The nanobody covered a largely helical surface of EsiB, the secretory immunoglobulin A-binding protein from the Burkholderia cepacia complex. A hydrophobic patch lay at the middle of this surface, bordered by charged side chains, many of them acidic, and flanked by loops. All structures and binding effects described here were computed rather than measured, and may be mistaken.

The target sequence was: MDASYSEIIVRAEDALNSGNTRKTMALLRPLIEKGVPAALFLYSHFCISTSETDSEFDERRIGILHVLNDLGYAPGIYELGVCYETGDLVEVDKNIAAALYKKAAELGYPKGKLSHGLDLYHGSGGIKKSRALGLKFIRLAMDDNVEGAEVEWHRLKGTRT

The starting nanobody was: QVQLVESGGGLVQAGGSLRLSCAASGFTLNNAFVAWFRRAPGKEREFVAAITPGDDITFYTDSVKGRFTISRDHAKNTVSLQMNSLRPEDTAVYYCATDGSRTRRLYWGQGTRVTVSA

Folding the sequences together gives this model.
């Protein structure tokens, strides 16, 4: 992984946050064309309302998330899991969602650790129930400062809130 | 009925070229996300190339960049993969995939076999 790609992506994020989508695309396009996963991931998150319809954006976003899953890019795998859990962009399939959360967690993605940990604890989405292993993953997510992980840890460890 | 059909596969010597085509019936590819994937014997399917709707931005896995070109033909309702400078490691069944117009599922073709001999 070239460190220069990370710098360009940070600059593209800054441009996007300041509302400059023209600069965002100018910075991202070469990396998108090279298939750089982090650039594809960022490109999946914003609509260019002056040049595309909502439907075109939806198709781009879900298509890129499927490619990122194939590439093993954990943030994209996790977001595809959320899509299947909630029915956003795809039909709900909680078994697919749980498998994607497991894949993201095994790649070390913090949010995936929380979601997989909860699936393990409850036996959700076809995941073999294991409260002990579930708490271990939730603790790892808490140590990574994942939003909500600390609350879940204390609630499930037997601490009342 | 929605259907994707890949064609253009075959046997070719290393260094040669092939052009794959993906045709759709029952819907249009013109504003769809379309990707090519491949599966080599005994391996998992891997991403090869994609083209985005609307702006036709293309991107490729590293191993094919500079050798493969994905393109869209709006008039024929097809997406093609031009494969140049083929290598034995490009041997695989190649599949096109699309999310179709708002069906929210990927549709896959049956695949077309590409064999590159040393």
């Amino acid at each position: 992984m070239d460190a220069s790609y990370s710098e360009i992506i940070v600059r593209a994020e800054d441009a996007l946050n300041s509302g400059n989508t023209r600069k965002t695309m100018a910075l991202l396009r070469p990396l998108i064309e090279k298939g750089v996963p982090a650039a594809l991931f960022l490109y999946s998150h914003f609509c260019i309302s002056t040049s595309e319809t909502d439907s075109e954006f939806d198709e781009r976003r879900i298509g890129i998330l499927h490619v990122l899953n194939d590439l093993g890019y954990a943030p994209g795998i996790y977001e595809l899991g959320v899509c299947y859990e909630t029915g956003d962009l795809v039909e709900v399939d909680k078994n697919i969602a749980a498998a994607l959360y497991k894949k993201a967690a095994e790649l070390g993605y913090p949010k995936g650790k929380l979601s997989h940990g909860l699936d393990l604890y409850h036996g959700s989405g076809g995941i073999k129930k294991s409260r002990a292993l579930g708490l271990k993953f939730i603790r790892l997510a808490m140590d990574d400062n994942v939003e909500g992980a600390e609350v879940e840890w204390h609630r499930l460890k037997g601490t009342r809130t | 009925q929605v259907q994707l059909v890949e064609s253009g596969g075959g046997l070719v010597q290393a260094g040669g070229s092939l052009r794959l085509s993906c045709a759709a019936s029952g819907f249009t590819l013109n504003n769809a996300f379309v990707a090519w994937f491949r599966r080599a014997p005994g391996k998992e399917r891997e991403f090869v190339a994609a083209i985005t709707p609307g702006d036709d931005i293309t991107f490729y896995t590293d191993s094919v960049k500079g050798r493969f070109t994905i393109s869209r033909d709006h008039a024929k309702n097809t997406v093609s993969l031009q494969m140049n400078s083929l290598r034995p490691e490009d041997t695989a069944v190649y599949y096109c995939a699309t999310d179709g117009s708002r069906t929210r599922r990927l549709y896959w073709g049956q695949g077309t076999r590409v064999t590159v001999s040393a």

In the starting model, Phe33 of the binder's CDR1 lay across target Gly63, Ile64 and Val67, with both chains numbered sequentially. Phe59 of CDR2 rested against target Ile32, Glu33, Gly35 and Leu40, while the framework residues Phe37 and Phe47 met the target around Asp70. Each variant was compared with the baseline, the best design up to that point, and its edits were discarded unless it became the new baseline.

Phe33→Arg + Arg104→Glu reduced predicted binding. The first edit put a charge where the binder's ring had covered the hydrophobic patch, and the second reversed a CDR3 charge that had only grazed target Val90 and Glu91. The variant could not be placed reliably on the target, so burial of the arginine and repulsion from Glu91 remained only possible explanations.

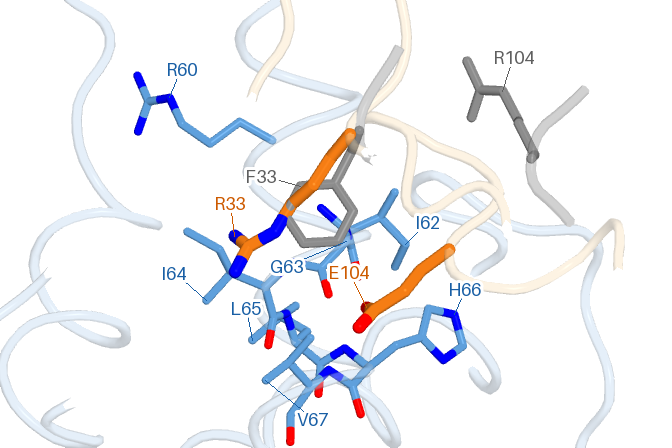
Phe33→Arg + Arg104→Glu laid onto the baseline pose near target Gly63, Ile64 and Val67, with old side chains in gray, new ones in orange and target residues in blue. Throughout, dashed lines are the polar contacts of just the one model drawn; the text counts only contacts that most of the models share.

Arg102→Pro + Leu106→Asp, both in CDR3, underperformed in silico. Binder Arg102 had scarcely reached target Asp58, whereas Leu106 had leaned on target His66. No dependable pose emerged. Proline may have constrained the loop unfavorably, or aspartate may have been a poor substitute for a nonpolar contact.

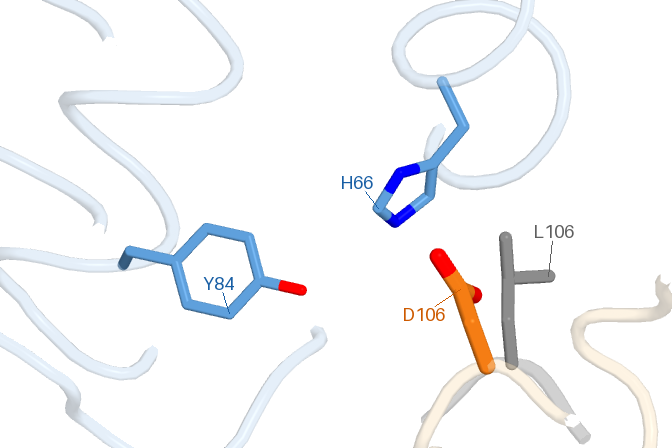
Leu106→Asp beside target His66 and Tyr84.

Gly100→Ser greatly improved predicted binding and became the baseline. This CDR3 position only brushed target Glu59 before and after the edit, but its surroundings changed. Binder Ser101 gained a hydrogen bond to target Ser55, the backbone of binder Arg104 paired with that of target Glu91, and binder Phe33 reached target Arg60. Binder Asp99 also no longer sat close to the like charge of target Glu59. Replacing a flexible glycine probably settled the loop into a better-fitting shape.

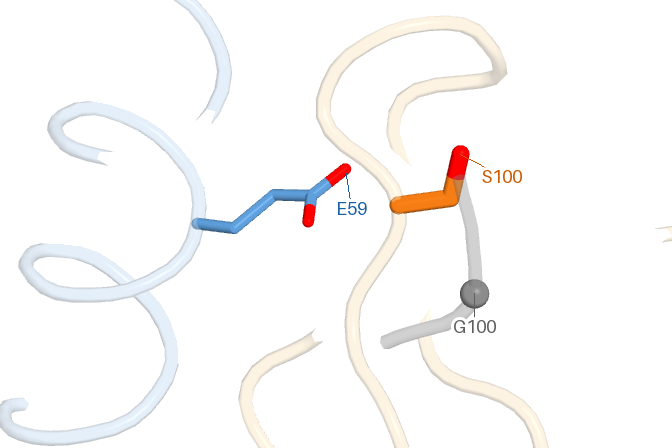
Gly100→Ser next to target Glu59.

With Pro53→Ile + Ser101→Met, the modelled interaction became much weaker. Pro53 in CDR2 had sat against target Glu56 and Arg60, and Ser101 in CDR3 had hydrogen-bonded to target Ser55 and, through its backbone, to Glu59. The variant had no trustworthy pose, although losing either the rigidity of proline or the serine hydroxyl could have been costly.

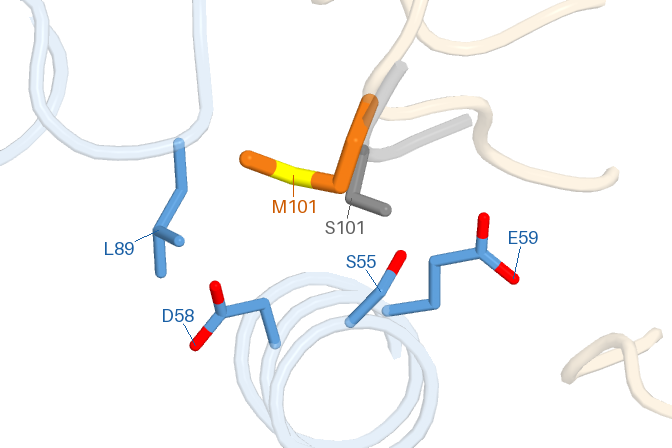
Ser101→Met among target Ser55, Asp58, Glu59 and Leu89.

Phe33→Asp + Phe59→Ile was strongly disfavored by the calculation. The binder lost two aromatic rings, one spanning target Arg60, Gly63, Ile64 and Val67, the other meeting target Ile32, Glu33 and Leu40. New contacts could not be assigned with confidence. A carboxylate would be expensive to bury on the hydrophobic patch, and isoleucine offers less surface than phenylalanine, but the two effects were not separable.

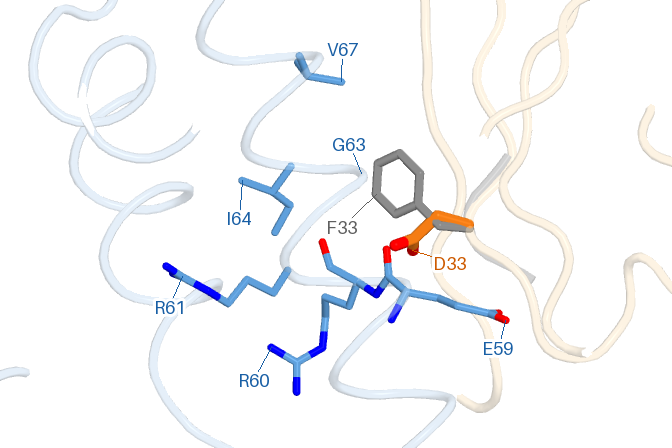
Phe33→Asp superimposed on the baseline pose, facing target Arg60, Gly63, Ile64 and Val67.

Thr58→Lys + Phe59→Val, in CDR2, sharply reduced predicted binding. Binder Thr58 had been marginal, just touching target Glu33, while Phe59 had engaged that residue along with Ile32 and Leu40. Valine may have been too short to span this site, though the added lysine and the lack of a reliable pose left the cause uncertain.

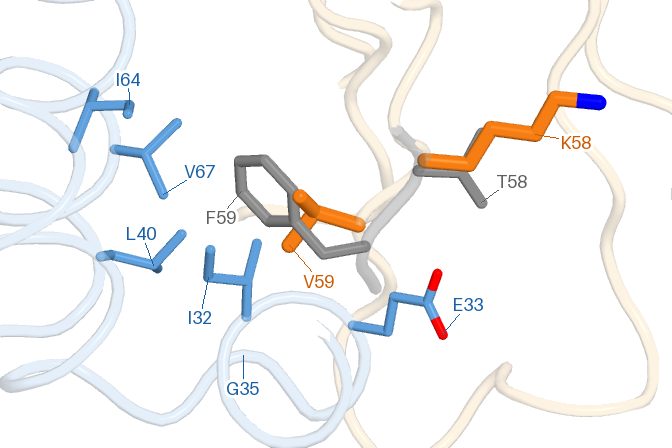
Thr58→Lys + Phe59→Val near target Ile32, Glu33 and Leu40.

Phe33→Arg + Asp99→Arg underperformed by a wide margin in silico. In the baseline, binder Phe33 had covered the hydrophobic patch, and Asp99 of CDR3 had touched target Ile62 and hydrogen-bonded to His66. The calculation found no convincing placement for the variant. Despite the acidic residues nearby, two long cationic side chains were plausibly ill suited to this closely covered stretch of helix.

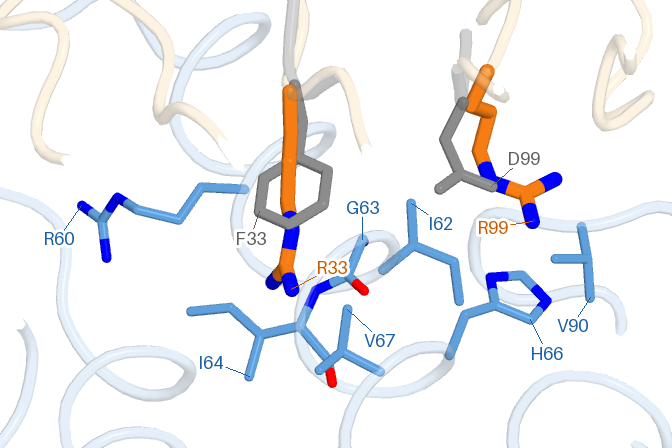
Phe33→Arg + Asp99→Arg laid onto the baseline pose around target Ile62, Gly63, His66 and Val67.

Asn31→Tyr + Asp55→Thr weakened the modelled interaction. Tyrosine in CDR1 lay against target Glu56, as asparagine had, and threonine in CDR2 preserved the hydrogen bond to target Tyr43. These contacts did not explain the decline.

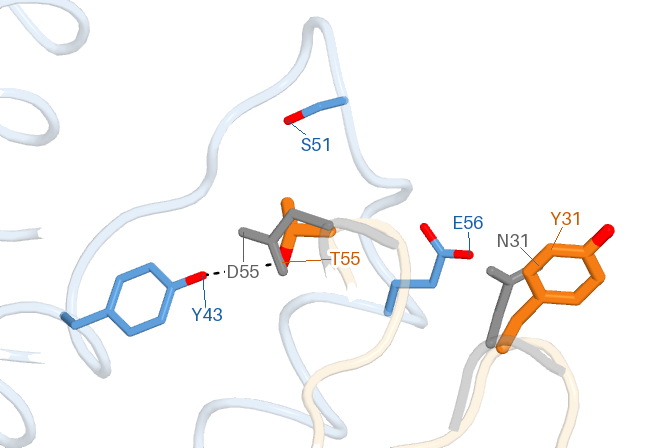
Asn31→Tyr + Asp55→Thr with target Tyr43, Ser51 and Glu56.

Ser100→Asn left predicted binding essentially unchanged, and serine was retained. Both binder residues made only glancing contact with target Glu59. This agreed with the idea that the earlier gain came from replacing glycine, with little dependence on the serine hydroxyl itself.

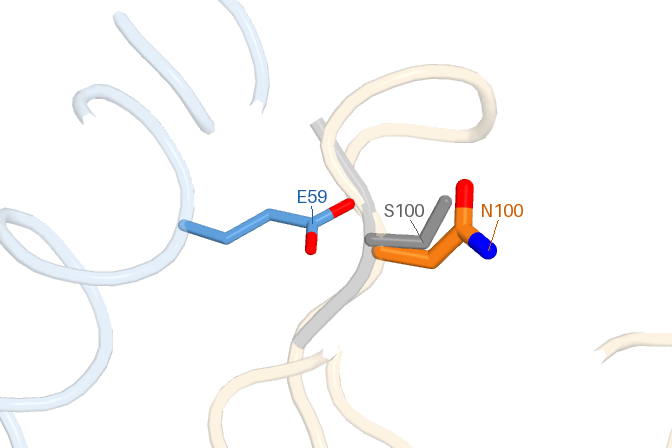
Ser100→Asn next to target Glu59.

Phe33→Trp + Asp55→Val was heavily disfavored by the calculation. Valine could not reproduce the hydrogen bond from binder Asp55 to target Tyr43, and tryptophan, although aromatic, may have been too bulky for the site over target Gly63. Without a credible pose, neither edit could be singled out.

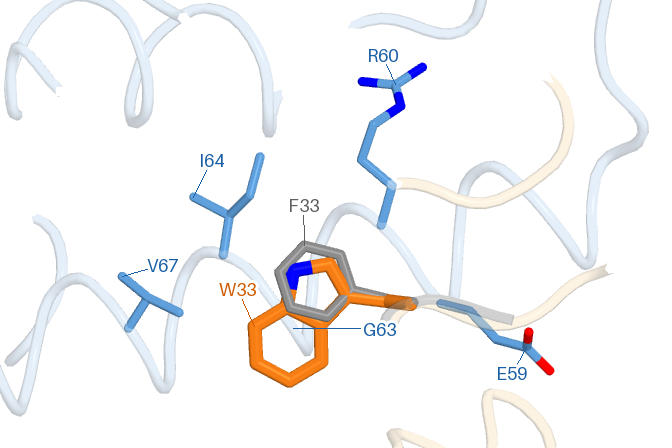
Phe33→Trp superimposed on the baseline pose over target Gly63, Ile64 and Val67.

Thr28→Ser + Asp99→Leu outperformed the baseline in silico, and both edits were carried forward. Binder position 28, in CDR1, had no persistent target contact in either form. Leu99 kept the contact with target Ile62 but gave up the hydrogen bond to His66. Elsewhere, binder Phe59 reached target Val67, while binder Leu106 lost its contact with His66. A nonpolar neighbor for Ile62, with no charge to strip of water, was a likely source of the gain, although the leucine was not tested alone.

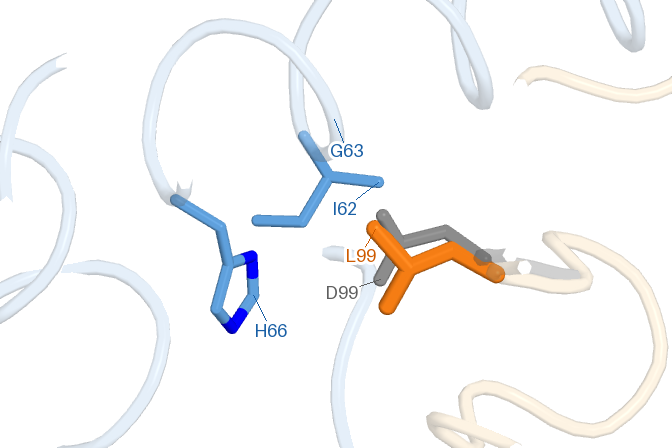
Asp99→Leu beside target Ile62, Gly63 and His66.

Phe33→Leu greatly reduced predicted binding. The binder's ring had extended over target Glu59, Arg60, Gly63, Ile64 and Val67, whereas leucine fell short of Glu59 and Val67. Binder Phe59 also lost Val67, and binder Arg104 lost a hydrogen bond to the backbone of target Gly87. This single edit suggested that hydrophobicity alone was insufficient. Glycine leaves a shallow hollow on a helix, and a flat phenyl ring probably covered the one at Gly63 better than a branched chain could.

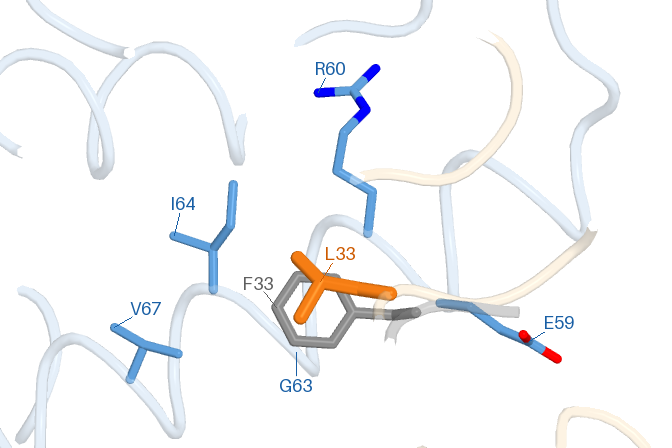
Phe33→Leu against target Glu59, Arg60, Gly63, Ile64 and Val67.

After Asp55→Leu + Arg104→Val, the modelled interaction was far weaker. Binder Asp55 had by then only skimmed target Tyr43, and leucine made a new contact with target Ser51. Binder Arg104, however, had lain along target Leu89 and Val90 and hydrogen-bonded to the backbone at Gly87 and Glu91, a loop that valine hardly reached. Binder Phe33 and Ser101 also lost contacts with target Glu59, although binder Leu106 regained His66. Release of the target loop seemed the likelier cause, but the edits were not separated.

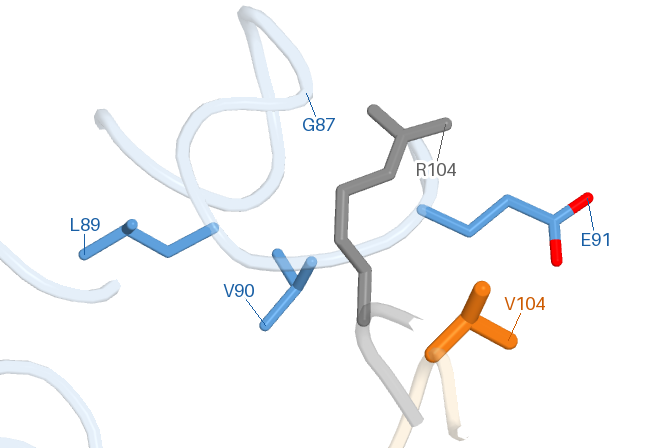
Arg104→Val alongside target Gly87, Leu89, Val90 and Glu91.

Asp55→Met + Arg105→Ser improved predicted binding, and the pair entered the baseline. Methionine exchanged the faint contact with target Tyr43 for packing against Ile48 and Ser51. In CDR3, serine gave up the salt bridge from Arg105 to target Glu91 and merely grazed target His66 and Tyr84. Binder Asn31 gained a hydrogen bond to target Glu56, and the binder's Phe33 backbone and Pro53 engaged target Glu59. Against this, binder Ile57 and Phe59 lost target Arg29 and Val67, respectively, and binder Ser101 lost its backbone bond to Glu59. The long, flexible methionine may have paid for these losses by reaching Ile48, though either edit could have contributed.

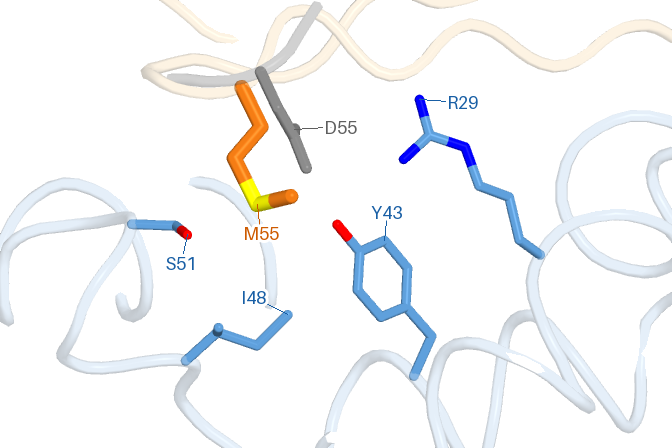
Asp55→Met among target Arg29, Tyr43, Ile48 and Ser51.

Asn31→Ile + Thr58→Ser was disfavored by the calculation. Isoleucine could not keep the hydrogen bond from binder Asn31 to target Glu56 and only brushed Glu56 and Glu59, while binder position 58 stayed at the fringe of target Glu33. Nearby contacts were redistributed, with target Glu59 losing bonds or packing to binder Phe33 and Pro53 but gaining hydrogen bonds to Ser101. The lost polar contact at position 31 offered the simplest, if unproven, explanation.

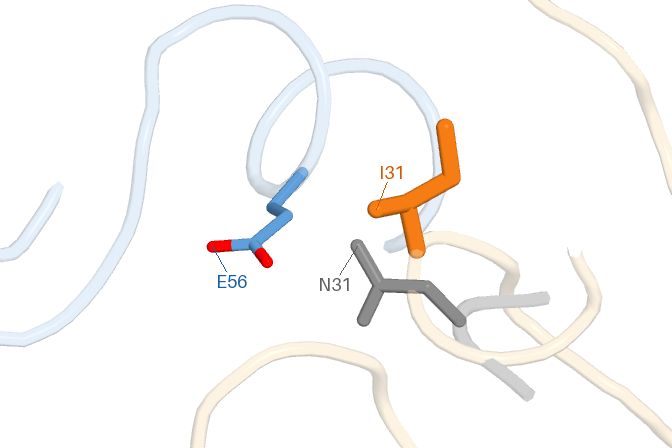
Asn31→Ile next to target Glu56.

Phe33→Leu + Thr103→Ser made the modelled interaction much weaker. Leucine again missed target Glu59 and Val67, and the backbone hydrogen bond from this position to Glu59 disappeared. Thr103 of CDR3 had rested on target Glu91 and paired with its backbone, whereas serine made no lasting contact. Binder Asn31 also parted from target Glu56. The earlier result with leucine alone suggested that it accounted for much of the loss, to which serine may have added.

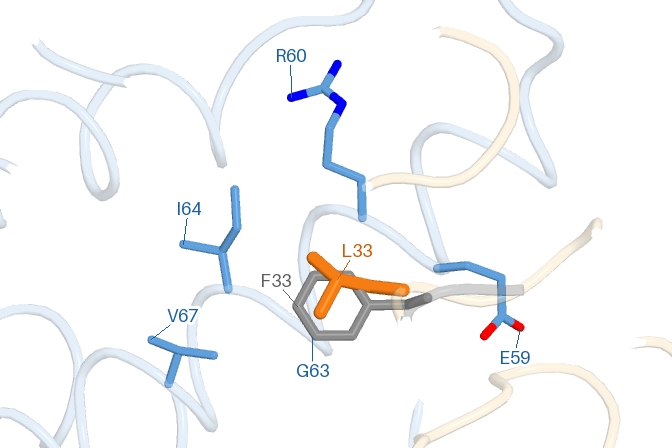
Phe33→Leu over target Glu59, Arg60, Gly63, Ile64 and Val67.

The best design overall carried Thr28→Ser + Asp55→Met + Asp99→Leu + Gly100→Ser + Arg105→Ser. It far outperformed the starting nanobody in silico, and its interface was predicted with confidence.

Its sequence was: QVQLVESGGGLVQAGGSLRLSCAASGFSLNNAFVAWFRRAPGKEREFVAAITPGMDITFYTDSVKGRFTISRDHAKNTVSLQMNSLRPEDTAVYYCATLSSRTRSLYWGQGTRVTVSA

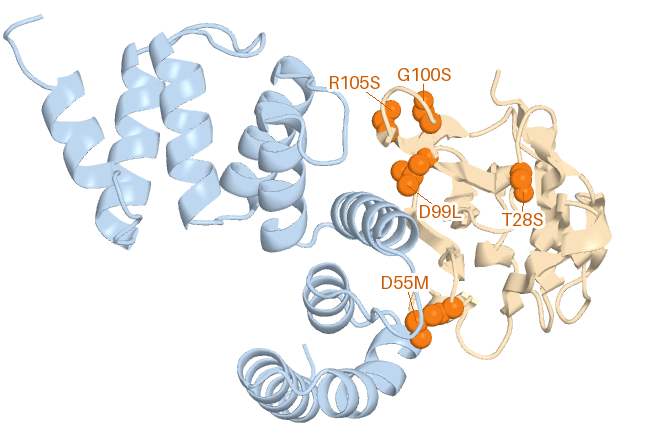
The whole final complex, with the target in pale blue, the binder in pale orange and the side chains that differ from the start as orange spheres.

Taken together, the predictions favored a binder with an aromatic core. The evidence was clearest for phenylalanine at position 33, over target Gly63, Ile64 and Val67. Binder Phe59 covered target Ile32 and Leu40, and the unedited framework residues Phe37, Phe47 and Arg45 gathered around target Asp70, the last forming a salt bridge. Beside this core, the favored design placed nonpolar side chains at positions 99 and 55, leucine against target Ile62 and methionine against target Ile48, although each arrived with a second edit.

At the rim, the predictions favored a hydrogen-bonding asparagine at binder position 31 facing target Glu56, and serine or asparagine in place of glycine at position 100. They also favored keeping binder Thr103 and Arg104 along the target loop from Leu89 to Glu91, where binder Arg102 added a salt bridge. The changes to avoid, mostly inferred from paired edits, were a charged, smaller or bulkier residue at binder position 33, a shorter aliphatic side chain at 59, and removal of the arginine at 104.